The target is an archaeal YhbY family RNA-binding protein.

Target sequence: MLPVLRSRAMLLEPAVRIGKNGLTPAVIREIDALLDKRKLVKIKLLKSSMETAEKQQLITAAAKETGALLVQSAGMTFALYREAPGPRPK

Starting nanobody, numbered sequentially along the chain: QVQLQESGGGLVQPGGSLRLSCAASGSIFDPYTMGWYRQAPGKQREPVAISYSIRRTKYAEPVKGRFTISRDNAQNKVYLQMNSLKPEDTAVYYCWLFQQRTLSQSWGQGTQVTVSS

A model of the two together, with the target as the first chain:
């Protein structure tokens, strides 16, 4: 599953850009809506300088807050995946 | 590989309250979603409240404002506080868990909630 998702993520254009205000509630809602629609979303971080730890904390928070699987992190982009829970009990 | 155990169901009068609990154990990997479904006699199982993350929840329209879902991630537990209960809430309530890593869902055995005057 992950190798296929990573290959697909490489071909995506960023759908969400995170600026200097960081991971705001509005940004989280935008990512959430796109995950519902597309399942796989690429996000770009626009901050021109960012320490590795700060970047990783933001990416981790974005995945946690949206309940999404982190598929790929490369440079100033990362990709999240979320499958809608199916209505298949049993 | 995931076991879910519900508790807290019972018989209550209209307007009353109940608090359901669910403990999850087994092979659980982040990210995962927990929630509550219910099934009334002769009806399809339906979602009631789903906690996608600590701060992101979704409620079915009939329960908004009356039911509150909460999670204790340290103990892999989920709760459903049910206030202002109505006869229409009578159902078997099921704990449910979904894991993104495996695309798998797990169900509890169900706990009966009966709201009757």
């Amino acid at each position: 599953m992950l190798p296929v998702l990573r290959s697909r993520a490489m071909l995506l254009e960023p759908a969400v850009r995170i600026g200097k205000n960081g991971l705001t509630p509005a940004v989280i809602r935008e990512i959430d809506a796109l995950l519902d629609k597309r399942k796989l979303v690429k996000i770009k971080l626009l901050k021109s300088s960012m320490e590795t730890a700060e970047k990783q904390q933001l990416i981790t928070a974005a995945a946690k807050e949206t309940g999404a699987l982190l598929v790929q992190s490369a440079g100033m982009t990362f990709a999240l995946y979320r499958e809608a829970p199916g209505p298949r009990p049993k | 590989q995931v076991q879910l155990q519900e508790s807290g169901g019972g018989l209550v009068q209209p307007g009353g309250s109940l608090r359901l609990s669910c403990a999850a154990s087994g092979s659980i990997f982040d990210p995962y979603t927990m929630g509550w479904y219910r099934q009334a006699p002769g009806k399809q199982r339906e979602p009631v409240a789903i906690s996608y993350s600590i701060r992101r929840t979704k409620y079915a329209e009939p329960v908004k404002g009356r039911f509150t879902i909460s999670r204790d991630n340290a103990q892999n537990k989920v709760y459903l506080q049910m206030n202002s209960l109505k006869p229409e809430d009578t159902a078997v309530y099921y704990c449910w868990l979904f894991q993104q890593r495996t695309l798998s869902q797990s169900w509890g055995q169900g706990t009966q909630v009966t709201v009757s005057s």

Nothing here is measured: all structures and effects on binding are model predictions.

## Step 1: positions 54, 96 and 98

With p.Ile54Arg, p.Trp96Tyr and p.Phe98Tyr, the nanobody's predicted affinity is lower than that of the parent sequence. In the parent, CDR3 residues Trp96 and Phe98 rest against Pro85 in the target's C-terminal tail, while CDR2's Ile54 grazes target Lys64. The variant has no reliable placement, so any clash between Arg54's charge and Lys64 is conjecture.

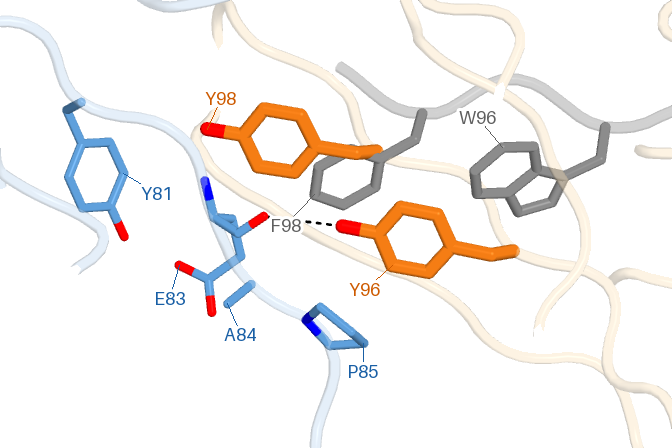
p.Phe98Tyr and p.Trp96Tyr near target Glu83 and Pro85, with old side chains gray, new ones orange and target residues blue. Throughout, dashed lines are the polar contacts of just the one model drawn; the discussion ignores those that don't recur across predictions.

## Step 2: positions 52, 54 and 101

The predicted effect of p.Tyr52Ser, p.Ile54Leu and p.Arg101Met is strongly unfavorable, and no convincing complex forms. Ile54 and CDR3's Arg101 only brush the target, but CDR2's Tyr52 lies against target Pro85. Losing that ring is a plausible cause.

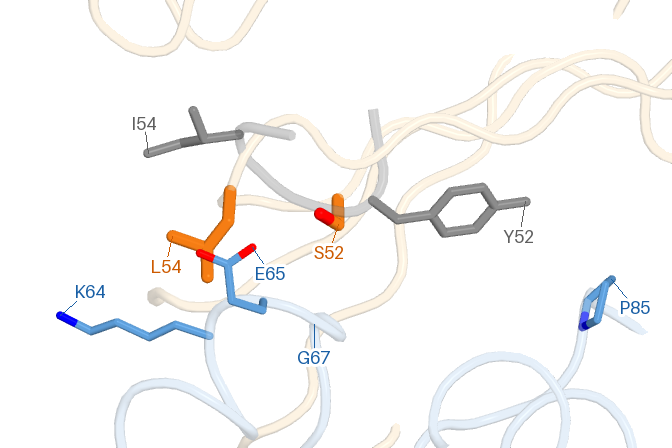
p.Ile54Leu and p.Tyr52Ser with target Lys64, Glu65 and Pro85.

## Step 3: positions 54, 98 and 103

Predicted binding after p.Ile54Ala, p.Phe98Asn and p.Leu103Thr is weaker. All three shrink hydrophobic side chains, including Phe98 at target Pro85 and CDR3's Leu103 at target Met1 and Glu83. The variant's pose is too uncertain to show which change matters.

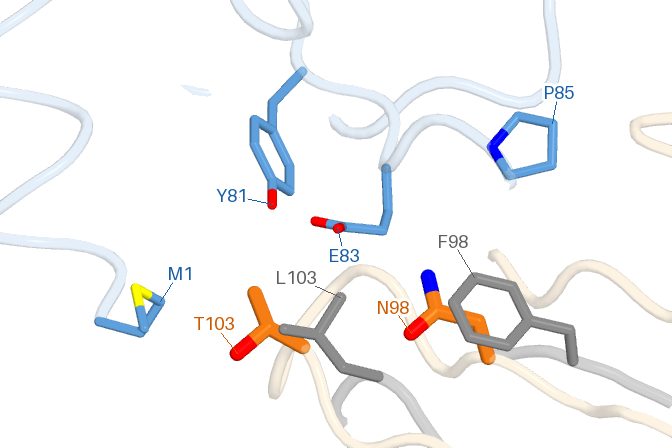
p.Leu103Thr and p.Phe98Asn with target Met1, Glu83 and Pro85.

## Step 4: positions 31, 52 and 56

The variant with p.Pro31Leu, p.Tyr52Trp and p.Arg56Ser appears to have lower computed affinity than the parent sequence. CDR1's Pro31 normally sits against target Gly67, Ala68 and Leu69, and CDR2's Arg56 forms salt bridges with Asp32 and Asp36 on a target helix. Serine cannot replace that charge, and the other swaps add bulk, but no dependable pose emerges to separate them.

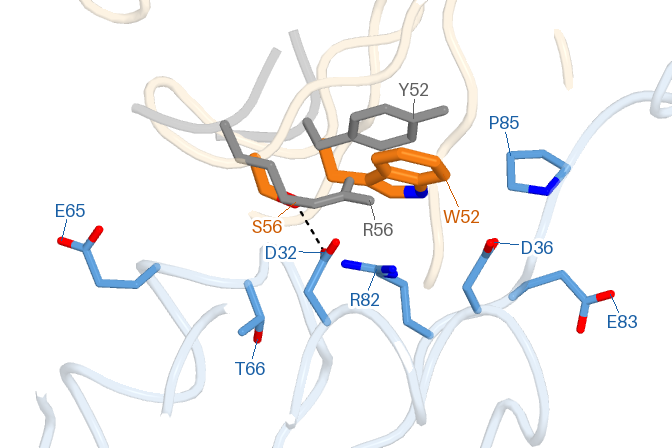
p.Arg56Ser and p.Tyr52Trp with target Asp32, Asp36 and Pro85.

## Step 5: positions 98 and 103

For p.Phe98Arg and p.Leu103Gly, the predicted effect is strongly favorable, and this becomes the parent sequence. Arg98 leaves target Pro85 and just reaches Glu83, while Gly103 makes no steady contact.

The gain may come from the surrounding rearrangement. Binder Ile50 now meets target Pro85, and Tyr52 lies against Arg82 and Ala84. Binder Gln100 loses its packing against Glu83. Arg56 gives up its bridge to Asp36, but also escapes the like charge of target Arg82.

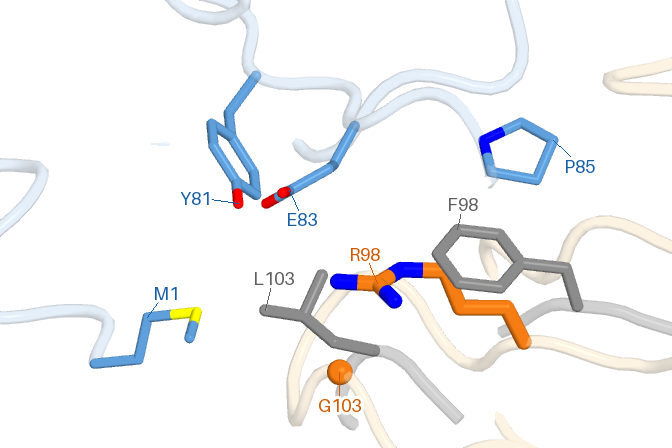
p.Phe98Arg and p.Leu103Gly with target Met1, Glu83 and Pro85.

## Step 6: positions 53 and 58

After p.Ser53Gly and p.Lys58Arg, both in CDR2, modelled binding is much weaker. Ser53 hydrogen-bonds to the backbone of target Glu65, whereas glycine only skims that helix end. Lys58 bridges target Asp32 and Asp36 despite nearby Arg82; arginine keeps Asp36, drops Asp32 and leans on Pro85. Preserving charge may not be enough when the geometry changes.

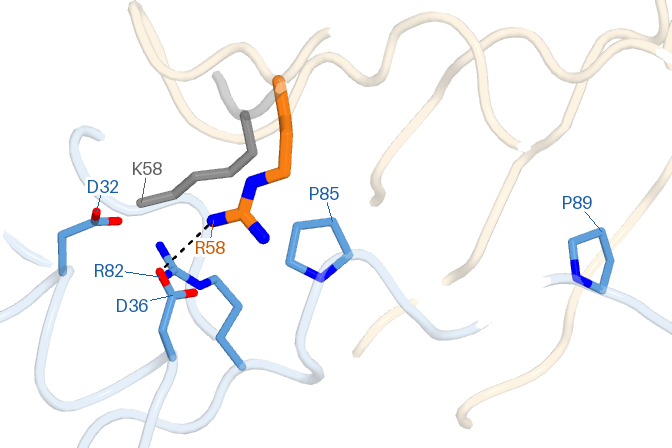
p.Lys58Arg with target Asp32, Asp36, Arg82 and Pro85.

## Step 7: positions 52, 96 and 98

With p.Tyr52Leu, p.Trp96Ser and p.Arg98Gln, predicted affinity falls far below the parent's, and the binder finds no clear pose. The swaps remove the rings covering target Arg82, Ala84 and Pro85, plus the positive charge near Glu83. That probably leaves little to hold the tail.

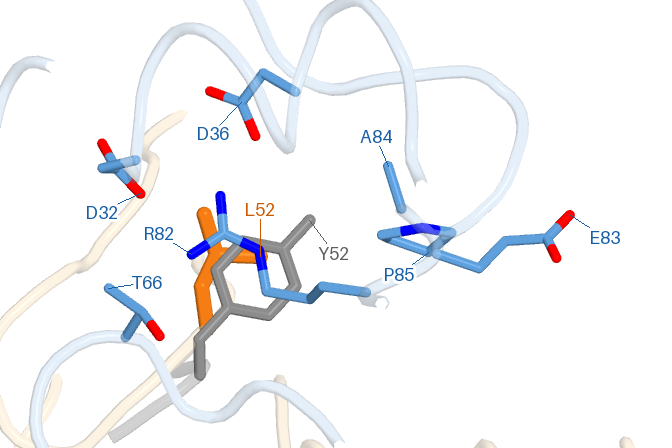
p.Tyr52Leu, laid onto the earlier design's pose, with target Arg82, Ala84 and Pro85.

## Step 8: positions 31 and 56

The computed effect of p.Pro31Gln and p.Arg56Lys is very unfavorable. Lys56 gains a salt bridge with target Asp32 and stays against Thr66, but flexible, polar Gln31 largely loses proline's fit against Ala68 and Leu69. Binder Ser53 shifts its hydrogen bond from Glu65 to Lys64, and Gln100 slips off Arg82. The new bridge apparently cannot offset these changes.

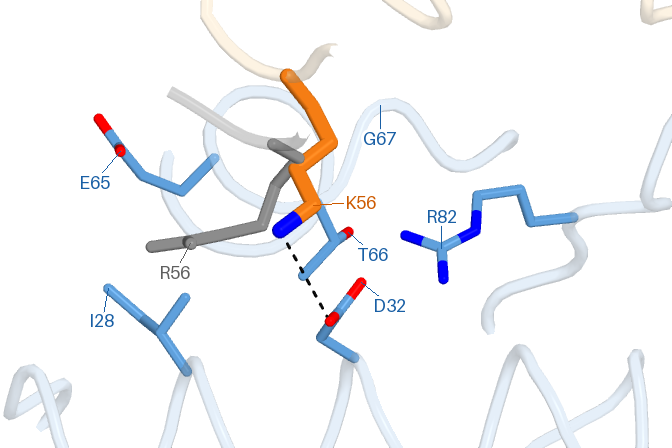
p.Arg56Lys with target Asp32, Thr66 and Arg82.

## Step 9: positions 50, 104 and 105

Predicted binding after p.Ile50Tyr, p.Ser104Glu and p.Gln105Asn is stronger, so all three carry forward. CDR2's Tyr50 keeps isoleucine's contact with target Pro85, and aromatic rings generally suit proline. Framework Tyr37 also picks up target Pro89. CDR3 positions 104 and 105 have no steady contact before or after, so any contribution from them is unexplained.

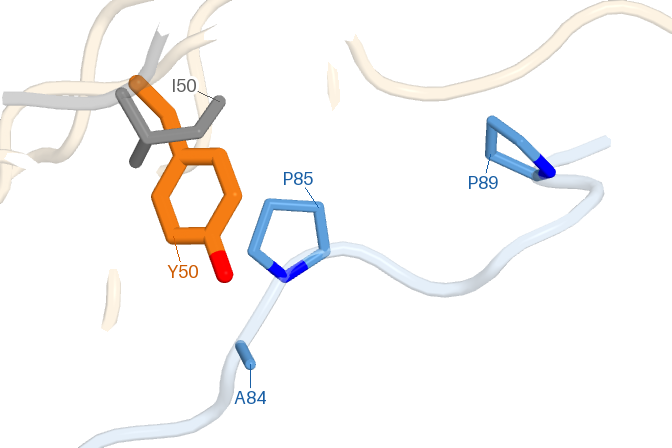
p.Ile50Tyr with target Ala84, Pro85 and Pro89.

## Step 10: positions 31, 53 and 55

The p.Pro31Phe, p.Ser53Tyr and p.Arg55Lys variant has far lower predicted affinity than the parent sequence, with no trustworthy pose. Lysine could in principle preserve the salt bridge from CDR2's Arg55 to target Glu65. The likelier trouble is putting large rings where small residues nestle against the target's Glu65 backbone and Gly67 to Leu69.

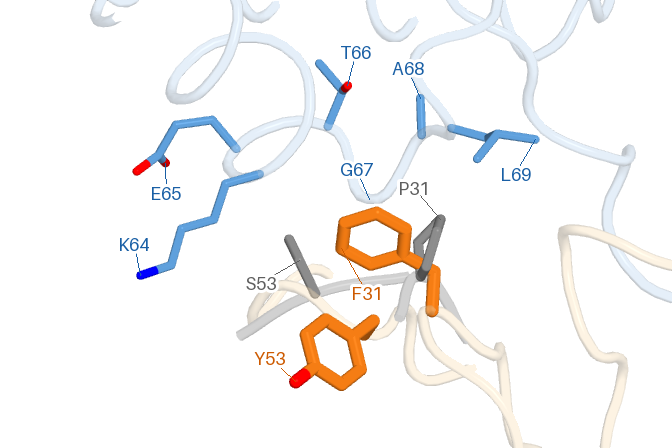
p.Pro31Phe and p.Ser53Tyr with target Lys64 through Leu69.

## Step 11: positions 56 and 101

The pair p.Arg56Pro and p.Arg101Tyr is predicted to be unfavorable. Pro56 still touches target Asp32 and Thr66, and Tyr101 still touches Leu69. Elsewhere, however, binder Ser53 loses its bond to Glu65, Pro31 leaves Gly67 and framework Pro47 leaves Pro87. Proline's constrained backbone may distort CDR2.

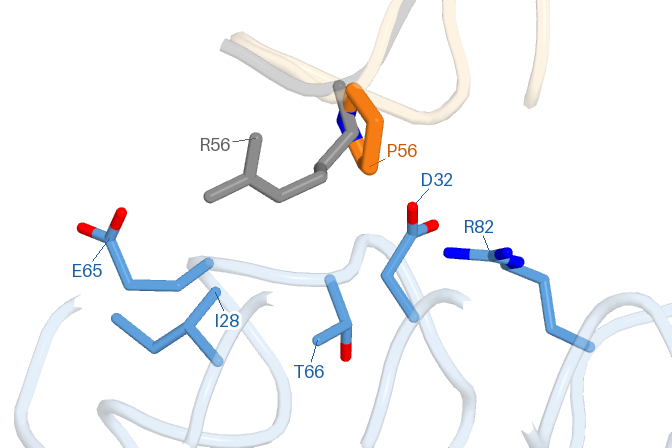
p.Arg56Pro with target Asp32, Glu65 and Thr66.

## Step 12: positions 55, 56 and 96

Modelled binding after p.Arg55His, p.Arg56Tyr and p.Trp96Phe is about the same, and the parent sequence stays. His55 loses the bridge to target Glu65, while Tyr56 meets Ile28 and hydrogen-bonds to Asp32. Phe96 still covers Pro85, and binder Arg98 gains a hydrogen bond to target Tyr81. Gains and losses seem to cancel.

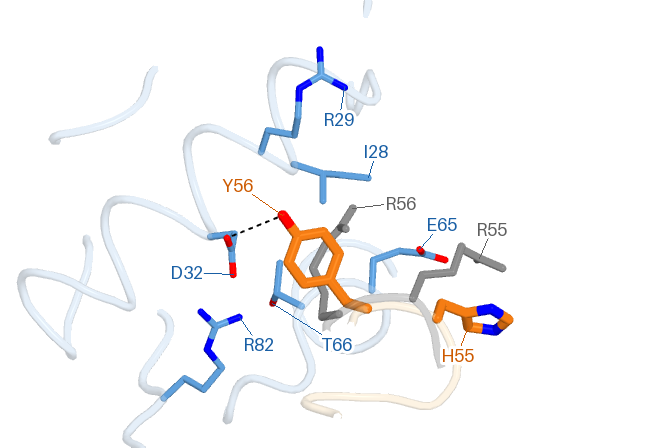
p.Arg56Tyr and p.Arg55His with target Ile28, Asp32 and Glu65.

## Step 13: positions 58, 101 and 103

With p.Lys58Glu, p.Arg101Tyr and p.Gly103Pro, computed affinity is much lower than the parent's. No credible pose results, but Glu58 would put a negative charge where lysine pairs with target Asp32 and Asp36. Repulsion is the obvious suspect, though the CDR3 swaps near target Leu69 and Met1 may contribute.

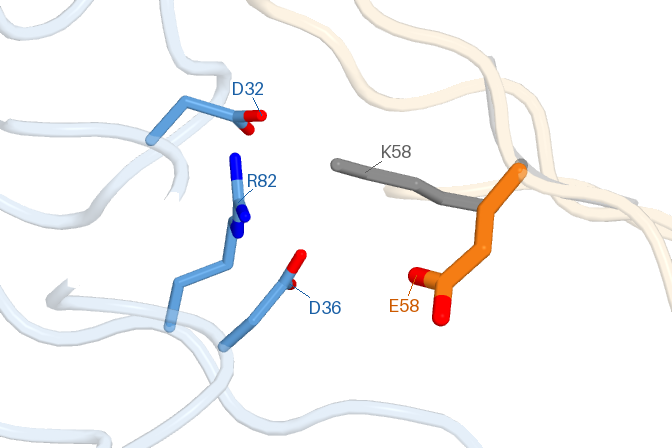
p.Lys58Glu, laid onto the earlier design's pose, with target Asp32, Asp36 and Arg82.

## Step 14: positions 56 and 100

The predicted effect of p.Arg56Gln and p.Gln100Lys is markedly unfavorable, leaving the pose unresolved. CDR3's Gln100 lies along target Arg82 and hydrogen-bonds to the Glu83 backbone, so lysine would bring like charges together. Gln56 also alters the contact at Asp32 and Thr66, and may share the blame.

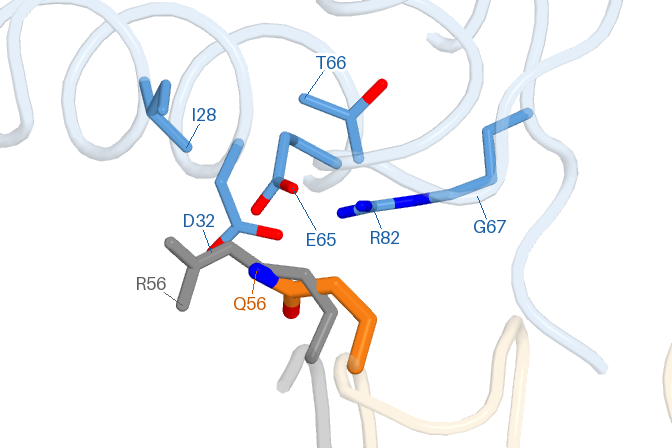
p.Arg56Gln with target Asp32, Thr66 and Arg82.

## Step 15: positions 56, 58 and 100

Binding after p.Arg56Trp, p.Lys58Arg and p.Gln100Asn is predicted to be far weaker, with no settled placement. Bulkier groups may crowd the target's Asp32/Asp36 patch, and asparagine may be too short to reach the Glu83 backbone.

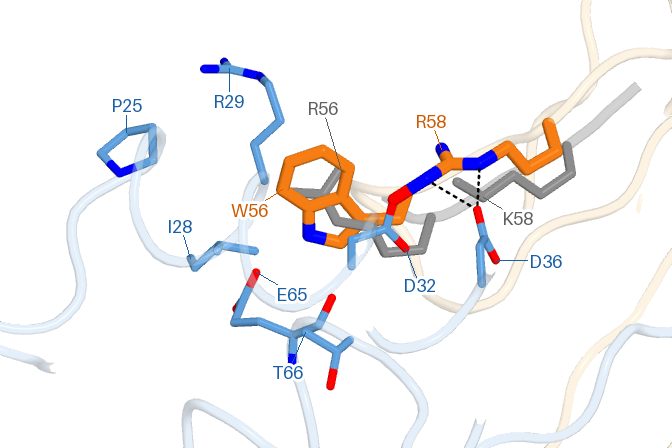
p.Arg56Trp and p.Lys58Arg with target Ile28, Asp32 and Asp36.

## Step 16: positions 50, 58 and 100

Against the parent sequence, p.Tyr50Met, p.Lys58Tyr and p.Gln100Tyr give much lower predicted affinity. The swaps remove a ring at target Pro85, the charge facing Asp32 and Asp36, and the amide beside Glu83. Without a reliable pose, these losses cannot be weighed separately.

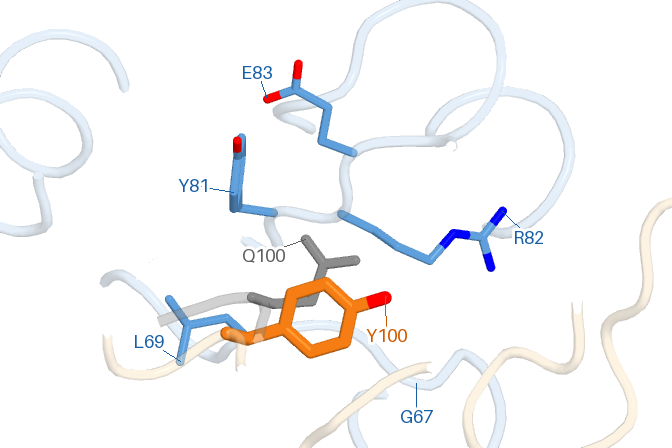
p.Gln100Tyr, laid onto the earlier design's pose, with target Tyr81, Arg82 and Glu83.

## Step 17: positions 55, 56 and 103

Together, p.Arg55Lys, p.Arg56Tyr and p.Gly103Arg have an unfavorable modelled effect. Lys55 keeps the bridge to target Glu65, and Tyr56 rests against Ile28 and Asp32. Arg103 reaches Met1, hydrogen-bonds to Tyr81 and bridges Glu83. Binder Pro47 does lose target Pro87, but these mostly richer contacts do not explain the decline.

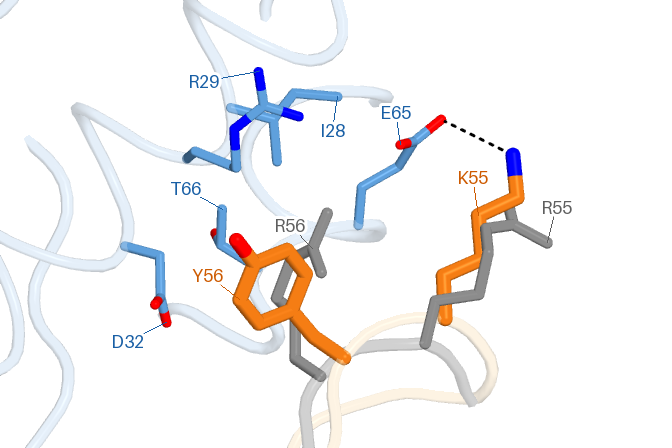
p.Arg56Tyr and p.Arg55Lys with target Ile28, Asp32 and Glu65.

## Step 18: positions 50, 55 and 56

Predicted binding after p.Tyr50Ile, p.Arg55Ser and p.Arg56Asn is stronger, making this the parent sequence. Restored Ile50 only grazes target Ala84, Ser55 gives up the Glu65 bridge, and Asn56 hydrogen-bonds to Asp32.

Along the target's tail, framework Tyr37 moves its hydrogen bond from the Gly86 backbone to that of Pro85. Binder Gln44 takes over its contact with Pro89, and Arg45 pairs backbone to backbone with target Arg88. The smaller CDR2 side chains may let the tail settle against the framework.

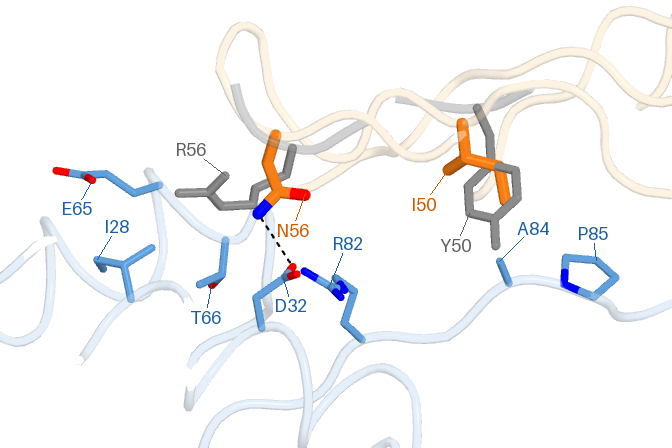
p.Arg56Asn and p.Tyr50Ile with target Asp32, Ala84 and Pro85.

## Step 19: positions 52 and 53

The p.Tyr52Phe and p.Ser53Phe variant has far lower computed affinity than the parent sequence and no convincing pose. Phe52 keeps a ring for target Arg82 and Ala84 but lacks the hydroxyl. Phe53 replaces the small residue bonded to the Glu65 backbone, and crowding there seems the likelier cause.

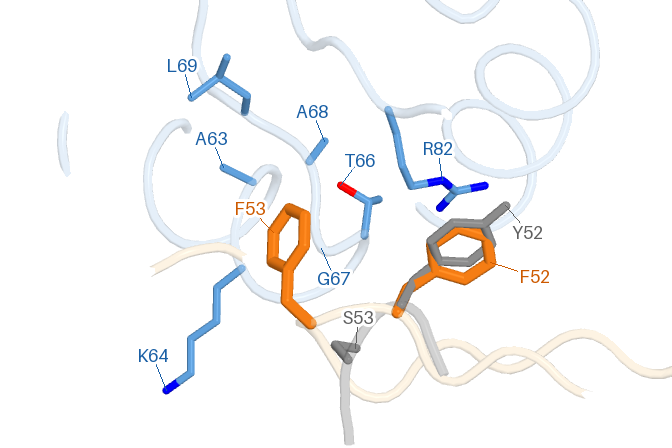
p.Tyr52Phe and p.Ser53Phe, laid onto the earlier design's pose, with target Lys64, Thr66 and Arg82.

## What this target wants

The best design comes from step 18 and carries p.Arg55Ser, p.Arg56Asn, p.Phe98Arg, p.Leu103Gly, p.Ser104Glu and p.Gln105Asn. It is predicted to bind far better than the start, with a confidently modelled interface.

Final sequence: QVQLQESGGGLVQPGGSLRLSCAASGSIFDPYTMGWYRQAPGKQREPVAISYSISNTKYAEPVKGRFTISRDNAQNKVYLQMNSLKPEDTAVYYCWLRQQRTGENSWGQGTQVTVSS

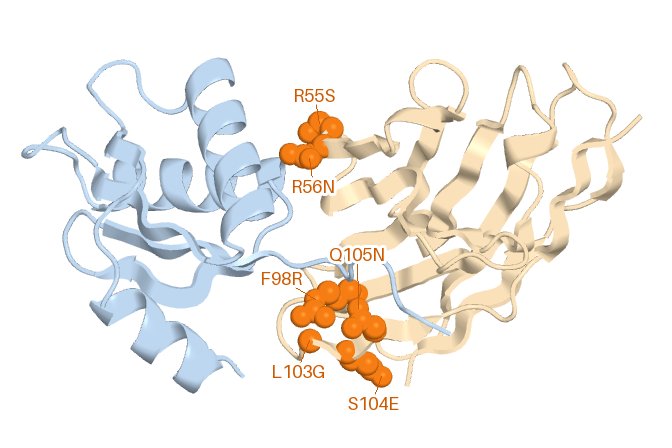
The final complex, target pale blue and binder pale orange, with side chains that differ from the start as orange spheres.

Every step combines swaps, so preferences at individual positions are inferences. At the target's helices, the predictions favor binder Lys58 facing Asp32 and Asp36, a short hydrogen-bonding Asn56 beside Asp32, and a small Ser53 at the Glu65 backbone. Compact Pro31 fits against Ala68 and Leu69, with Arg101 also on Leu69. Position 55 does not seem to need a salt bridge.

From target Tyr81 into the tail, they favor aromatic Tyr52 at Arg82 and Ala84, and a ring at 96 over Pro85. Neutral Gln100 bonds to the Glu83 backbone, and Arg98 ends up bridging Glu83 and hydrogen-bonding to Tyr81. Framework Tyr37, Gln39, Gln44, Arg45 and Pro47 hold the tail from Pro85 to Lys90.

The predictions argue against bulk at 31 and 53, an acid at 58, and a positive charge at 100. Even conservative replacements of Tyr52, Lys58 and Gln100 appear only in variants with weaker predicted binding. An added salt bridge is not enough by itself: the favored designs pair small polar CDR2 residues with extended contact along the target's tail.